Interviewer: The target is an ANTAR domain-containing protein from Mycobacteriales: MIVVSDRLLDDTGTVTGTAGYYIDVTDTFAEHRREVIADALPEVFEDRAVIEQLKGILMYVYRISADRAFDVLRWRSQETNTKLRDLAARIVTELDTLPPGPPASRSQFDHLLLTAHERIPRHTDRHTRPA

The starting minibinder is: SLPKSYTISVLVDKNGNLEASIADDNGNPPELELSENQILVEATVTKDGEIEISEPEYGKNMNEDAYGDEADMAAKLAQKVAEKLLASEQQ

The predicted pose of the binder on its target:
Amino acid sequence: MIVVSDRLLDDTGTVTGTAGYYIDVTDTFAEHRREVIADALPEVFEDRAVIEQLKGILMYVYRISADRAFDVLRWRSQETNTKLRDLAARIVTELDTLPPGPPASRSQFDHLLLTAHERIPRHTDRHTRPA
Amino acid sequence: SLPKSYTISVLVDKNGNLEASIADDNGNPPELELSENQILVEATVTKDGEIEISEPEYGKNMNEDAYGDEADMAAKLAQKVAEKLLASEQQ
């Protein structure tokens, strides 16, 4: 989902005009602009998908944040003069050439995968005495 | 020919977050402003129905060597938006 904002900000960065929810139902050009932008986005993100896949892998392998994983990829891209997308695609393609990780790590990840749904908080009304 | 020209502005940051707008030749809505941590690419859809894509403009903390893929993302979005806008205006 893309957000297109026509908000006005003052010199302090405070929103001084309406953004958000107001929809001018008589302004067909504004609606059209949003549709045109939203319709174009999937192609752009398809090209980036392999970078996001590799970021996730790096986060797990090195126990680092998404931002840190991105920094690692950028560092390698710059040092080798290779586009991030091309580097990520090559690495992802060659992952199965690496020796498998320890069995215990796989078992621990399997448990996480199979039980994570049980720990998603439910967004419900507040209670005065949570358990 | 088209009744108006349009400017598509696309901003992207170092994490690939995109922001876009389409302005008519009256400047509505106002153009996006480039920050130090963003890259701007603009496309123009001319009245003759031609699409012109600008070279990327890099904020102070950005550069082509480090963020060329992000600039390519922004340029691709600018191009695709321009193409879809032109197609819709010619009907």

Designer: All structures and binding effects here are computed rather than measured, and they could be mistaken.

Interviewer: The first step is A23F, on the binder's second strand, where alanine has no steady target contact. Does it loosen the predicted hold?

Designer: No, the hold is about the same. Phenylalanine finds no steady partner either, so its ring probably adds little. The starting design remains the baseline.

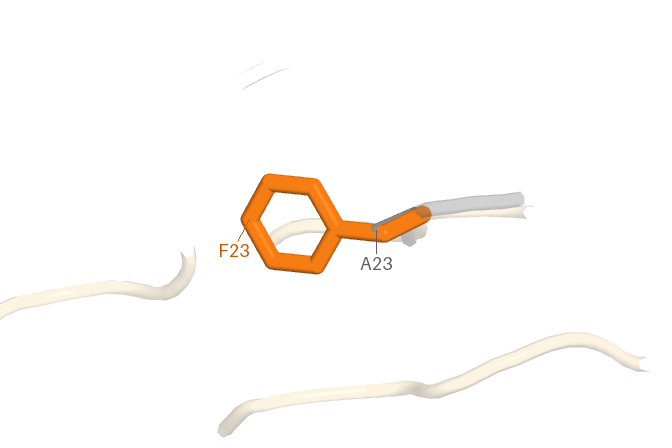
A23F, with no target residue close enough to draw; close-ups show old side chains in gray, new ones in orange and target residues in blue. The close-ups each come from a single predicted structure, whose polar contacts are dashed; only those that persist from model to model count as bonds in the text.

Interviewer: Say we combine N15W and L18I. Loop residue N15 grazes target R48, and strand residue L18 rests against target F45. Gain, loss or no real change?

Designer: A predicted loss, with no reliable placement for the binder. Tryptophan's bulk or isoleucine's branching might spoil the fit, but I can't separate them.

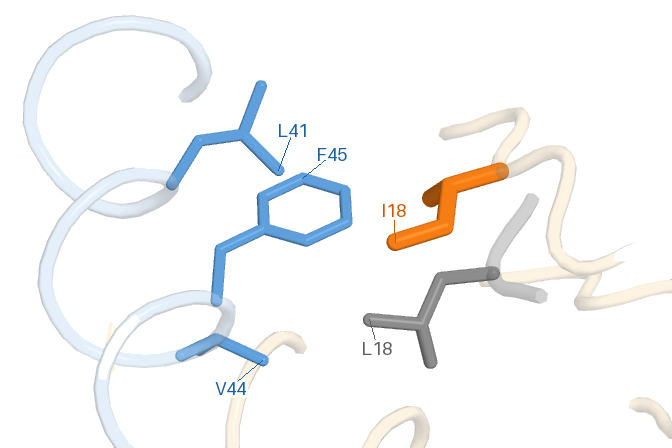
L18I beside target L41, V44 and F45.

Interviewer: Binder A66, in a loop, makes a backbone hydrogen bond to target R74. Helical K76 lies against target V44 and pairs with D47. Does A66H with K76S outperform the baseline?

Designer: It does, by a large predicted margin, and becomes the baseline. H66 only brushes target D67, and S76 target V44, but the binder shifts. Binder E64 and D69 gain salt bridges to target R74 and R48 respectively, and binder D65 a backbone hydrogen bond to target R68. Binder E70 loses target R48, and M73 loses target V44. The new seating may explain the gain, though neither replacement can be credited alone.

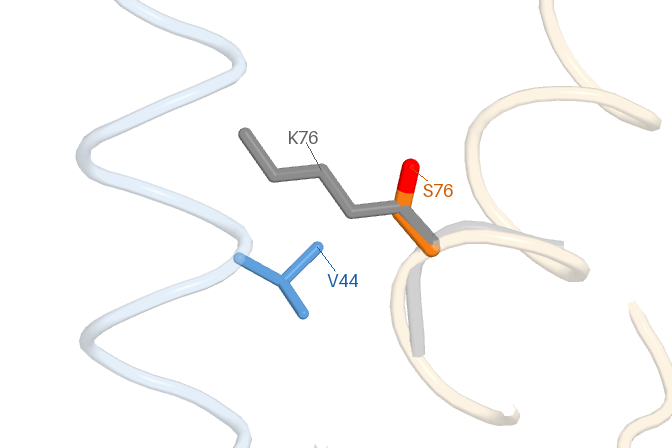
K76S near target V44, with the old binder overlaid on the new pose.

Interviewer: Say whether A20S with D69E raises predicted binding. Strand residue A20 touches target I37. Helical D69 bridges to target R48 and K55 and touches F70, but lies near the like-charged E52.

Designer: It does, and both are carried forward. Each position keeps the same partners, so the contacts don't explain the gain. Glutamate's longer reach might help.

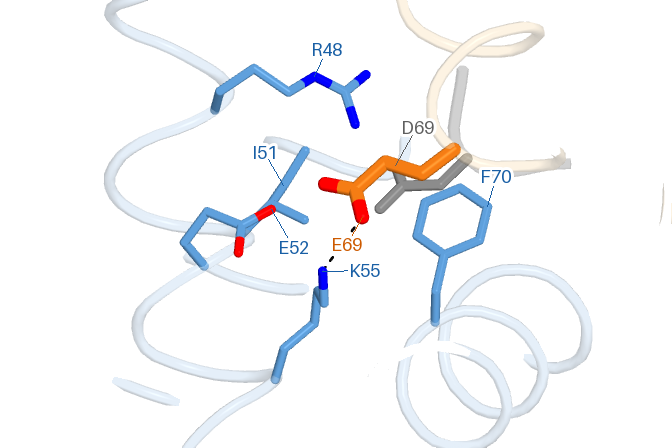
D69E among target R48, I51, E52, K55 and F70.

Interviewer: Binder E64 forms that loop salt bridge with target R74, and helical S88 hydrogen-bonds to target H32. Do E64K and S88R together weaken the predicted hold?

Designer: No, it is about level, so the baseline stays. K64 has no steady contact, while R88 lies against target H32 and V36 and pairs with D39. One new salt bridge may offset the lost one.

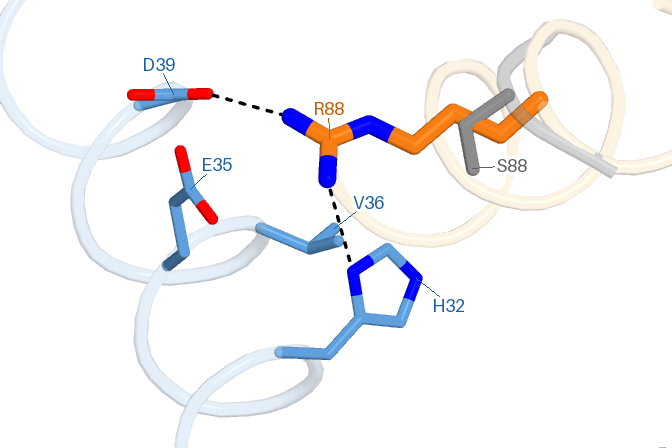
S88R beside target H32, E35, V36 and D39.

Interviewer: Suppose we introduce K84L in the binder's helix. The lysine touches target D39 and A40 and forms a salt bridge with E43. Gain, loss or neither?

Designer: A large predicted loss. Leucine still touches both neighbors but cannot pair with E43, and the distant bonds from the binder's loop to target R74 and R68 also disappear. This acidic patch seems to want a positive charge.

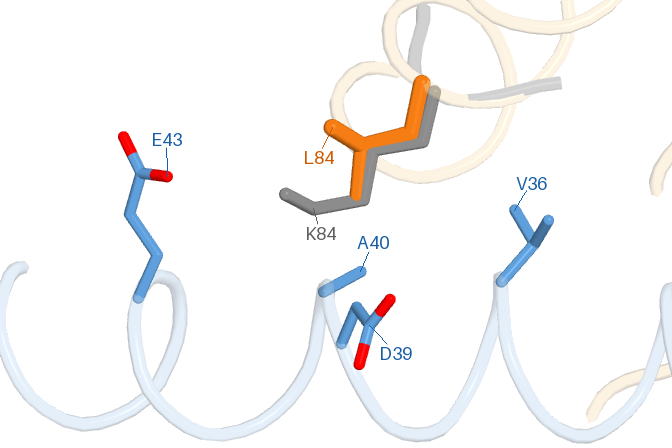
K84L beside target V36, D39, A40 and E43.

Interviewer: Take that same lysine and binder E89, which grazes target F29 from the helix's end. Does K84F with E89D beat the baseline?

Designer: No, it is predicted to do far worse, with no dependable bound arrangement. That fits a need for the lysine's charge, though E89D may contribute.

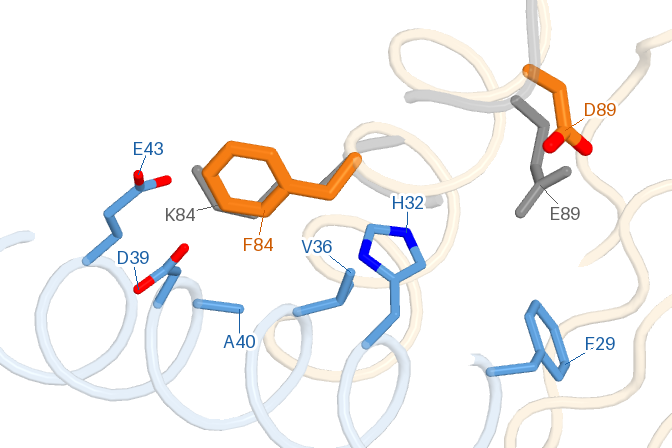
K84F and E89D overlaid on the earlier pose, near target F29, H32, D39 and E43.

Interviewer: Tell me whether E89K alone, replacing that light touch on target F29, raises predicted binding.

Designer: It doesn't; it lowers it. K89 has no steady target contact, although binder K84 and L85 now reach target V36. The contacts offer no clear reason.

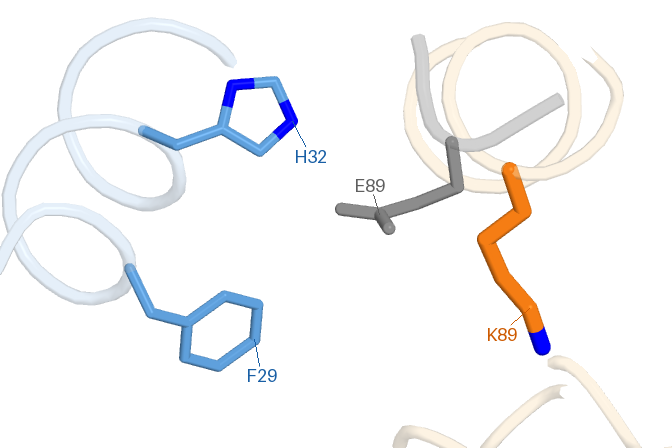
E89K near target F29 and H32.

Interviewer: Binder M73 sits on the helix against target F45 and R48. Does M73A reduce the modelled hold?

Designer: Yes. Alanine only skims target V44 and R48, and binder E69 loses its salt bridge to R48. Methionine's long, flexible side chain probably fills space that a methyl group leaves empty.

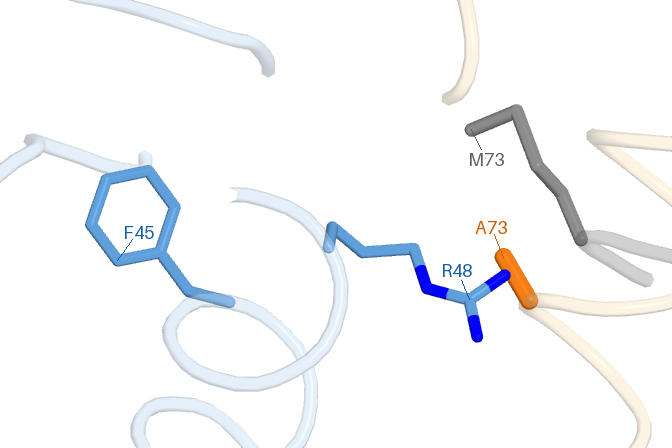
M73A beside target F45 and R48.

Interviewer: Say we pair I22V with V81E. Strand residue I22 touches target R33 and I37, with a backbone hydrogen bond to R33. Helical V81 also touches I37. Which way does binding go?

Designer: Sharply down in the prediction, and the binder has no convincing placement. A charge against nonpolar I37 is a plausible cause, but the shorter side chain at 22 could matter too.

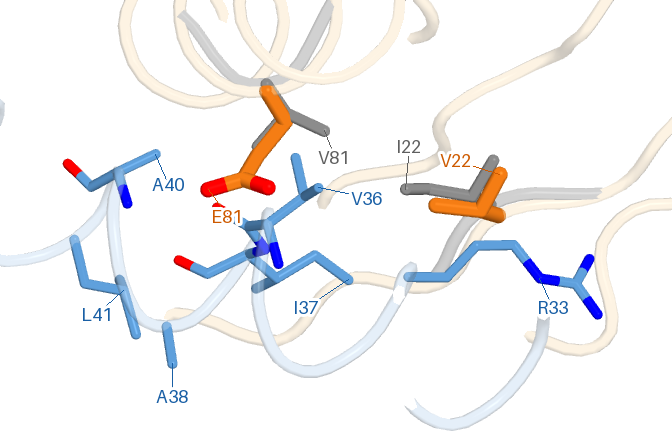
I22V and V81E overlaid on the earlier pose, near target R33, V36, I37 and A40.

Interviewer: Strand residue S21 brushes target I37, and loop residue N28 makes a backbone hydrogen bond to target R33. Does S21G with N28F outperform the baseline?

Designer: No, it is predicted to underperform. G21 still brushes I37, but F28 only grazes R33, without the hydrogen bond. That loss, or a strand loosened by glycine, could be responsible.

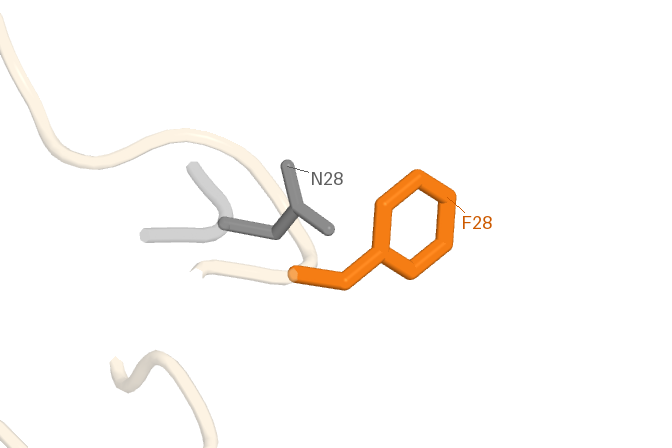
N28F, with no target residue close enough to draw.

Interviewer: Say whether Y6G with N28Y raises predicted binding. Y6, on the binder's first strand, lies against target F29 in the starting model, and N28 has that bond to target R33.

Designer: It lowers it. G6 has no steady contact, and Y28 merely skims R33. Both aromatic replacements at 28 accompany loss of the hydrogen bond, but each comes with a glycine elsewhere, so the cause stays uncertain.

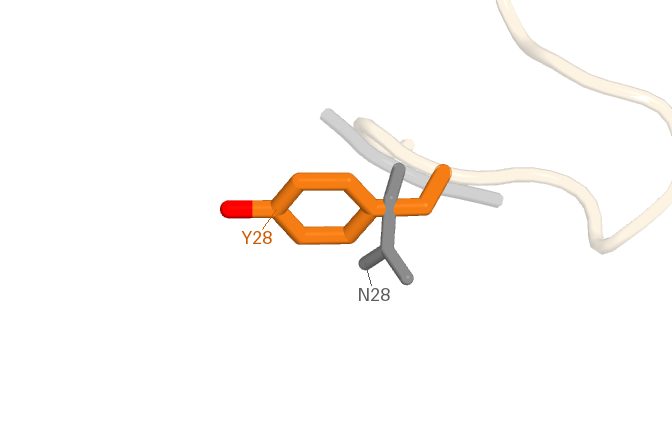
N28Y, with no target residue near enough to show.

Interviewer: Binder V81 rests on target I37, and E89 grazes target F29. Do V81A and E89N weaken the predicted hold?

Designer: Yes. A81 makes only faint contact with target V36, I37 and A40, N89 has no steady partner, and binder L18 loses target L41. Thinner nonpolar packing may contribute, though replacing E89 alone can also hurt.

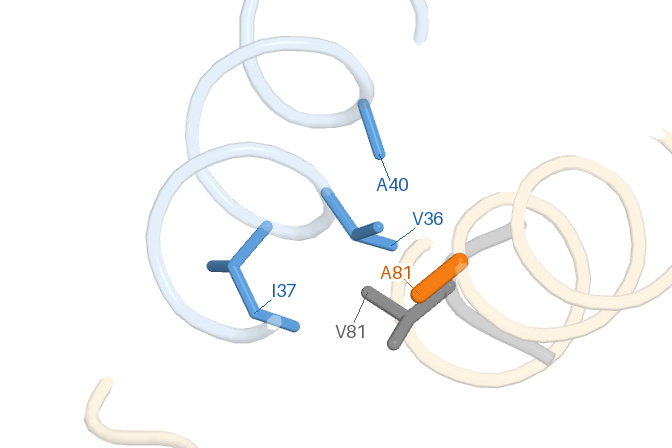
V81A beside target V36, I37 and A40.

Interviewer: Imagine S76Y, where the binder's helical serine lightly touches target V44 and R48. Gain, loss or little change?

Designer: A large predicted loss. Tyrosine lies against target V44 and hydrogen-bonds to D47, and binder D72 gains a salt bridge to target R74. However, binder L18, D65 and K80 lose their contacts with target L41, R68 and D47 respectively. The ring probably disturbs the seating that a small residue allows.

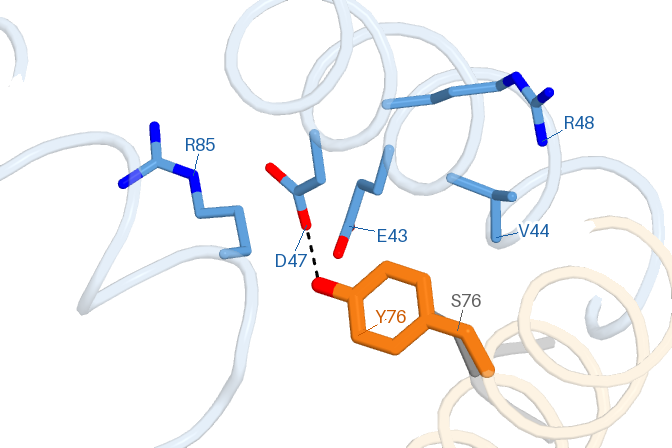
S76Y among target E43, V44, D47, R48 and R85.

Interviewer: Does E89M, replacing the glutamate that grazes target F29, improve on the baseline?

Designer: No, its predicted binding is weaker, and methionine finds no steady contact. As with lysine, the contacts don't explain it. Glutamate's charge might matter at longer range.

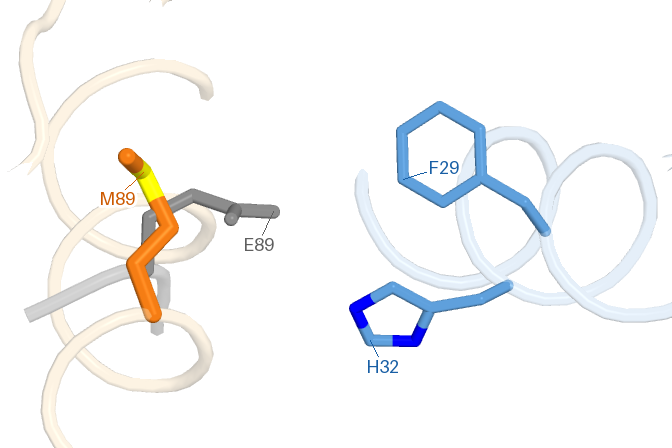
E89M near target F29 and H32.

Interviewer: Strand residue A23 now brushes target R33. Helical K80 touches target V44 and forms salt bridges with E43 and D47. Say whether A23S with K80N raises predicted binding.

Designer: It doesn't; binding is about flat, and the baseline stands. S23 has no steady contact, and N80 only skims target A40, E43 and V44. These salt bridges seem dispensable, perhaps because water competes for exposed charges.

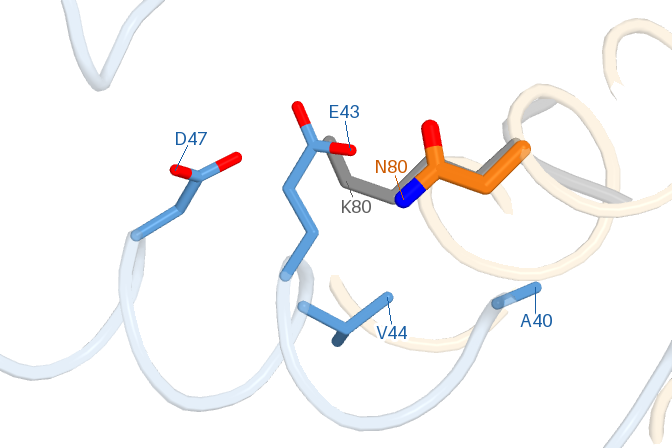
K80N beside target A40, E43, V44 and D47.

Interviewer: Binder E69 bridges to target R48 and K55, touches F70 and sits near E52. Helical L85 grazes target H32 and V36. Do E69W and L85Q reduce the predicted hold?

Designer: Yes, greatly. W69 gives up the salt bridges, lies against target R48, I51, E52 and F70, and hydrogen-bonds to E52. Q85 hydrogen-bonds to target H32. Tryptophan may be too bulky here, or position 85 may need to stay nonpolar.

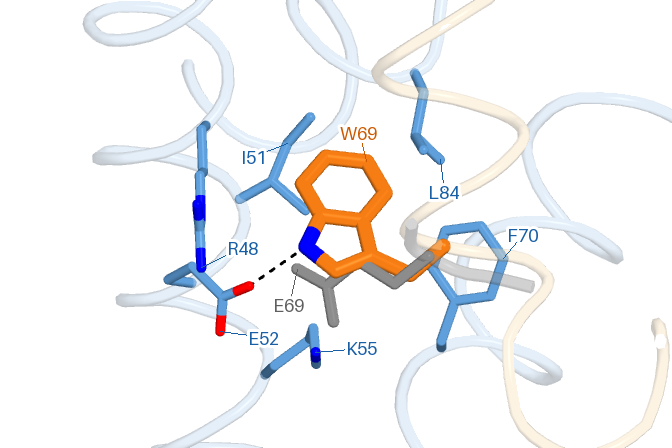
E69W among target R48, I51, E52, K55 and F70.

Interviewer: Say we make G68E, near the start of the binder's helix, where glycine lightly touches target F70 and R74. Gain, loss or neither?

Designer: A large predicted loss. Glutamate only grazes target R74 and Q78. Binder E64 and D65 lose their bonds to target R74 and R68, and E69 loses contact with target K55. Having no side chain probably lets glycine sit close to the target.

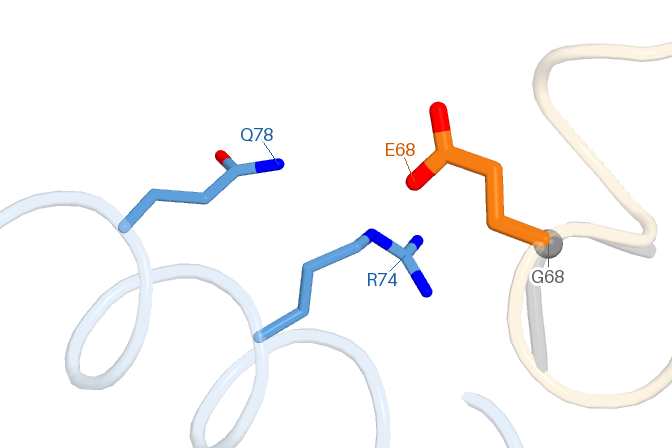
G68E near target R74 and Q78, with the old binder overlaid on the new pose.

Interviewer: Does E69V outperform the baseline? It replaces the glutamate that pairs with target R48 and K55 beside E52.

Designer: It does in the prediction, and becomes the baseline. Valine nestles against target R48, K55 and F70. Binder E70 takes over the salt bridge to R48, M73 regains target V44, and K84 pairs with target D39. Valine probably relieves repulsion from E52 while fitting the nonpolar stems of arginine and lysine, without tryptophan's bulk.

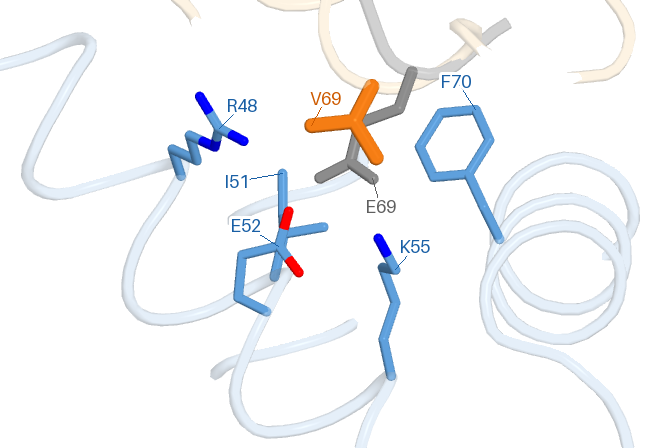
E69V among target R48, I51, E52, K55 and F70.

Interviewer: Which design comes out best overall?

Designer: That one, with A20S, A66H, D69V and K76S relative to the start. Its modelled interface is confident, and its predicted binding is far better than the starting design's: SLPKSYTISVLVDKNGNLESSIADDNGNPPELELSENQILVEATVTKDGEIEISEPEYGKNMNEDHYGVEADMAASLAQKVAEKLLASEQQ

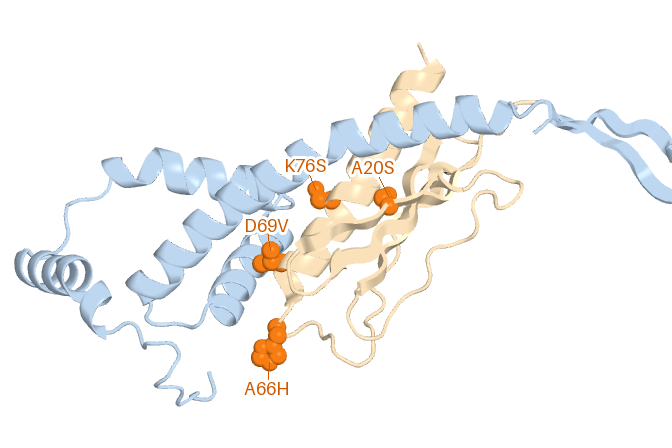
The final complex, with the target pale blue, the binder pale orange and side chains that differ from the start as orange spheres.

Interviewer: What does this target want from a binder?

Designer: The predictions favor nonpolar coverage of its helical face. Binder L18, I22, M73, L77, V81 and L85 cover target V36, I37, A40, L41, V44 and F45, with a long side chain preferred at 73. Compact valine at binder 69 suits target R48, K55 and F70.

Around that core, they favor lysine at binder 84 facing target D39 and E43, whereas K80 looks replaceable. Binder glutamates 64 and 70 pair with target R74 and R48, I22's backbone bonds to target R33, and H66 and S88 hydrogen-bond to target D67 and H32. Glycine at binder 68, small serine at 76 and glutamate at 89 are worth keeping.

The things to avoid are bulk at binder 68 or 76, a nonpolar residue at 84 and, less certainly, a charge at 81 or an aromatic ring at 28. Extra local contacts can come with weaker predicted binding when the rest of the interface loses its fit.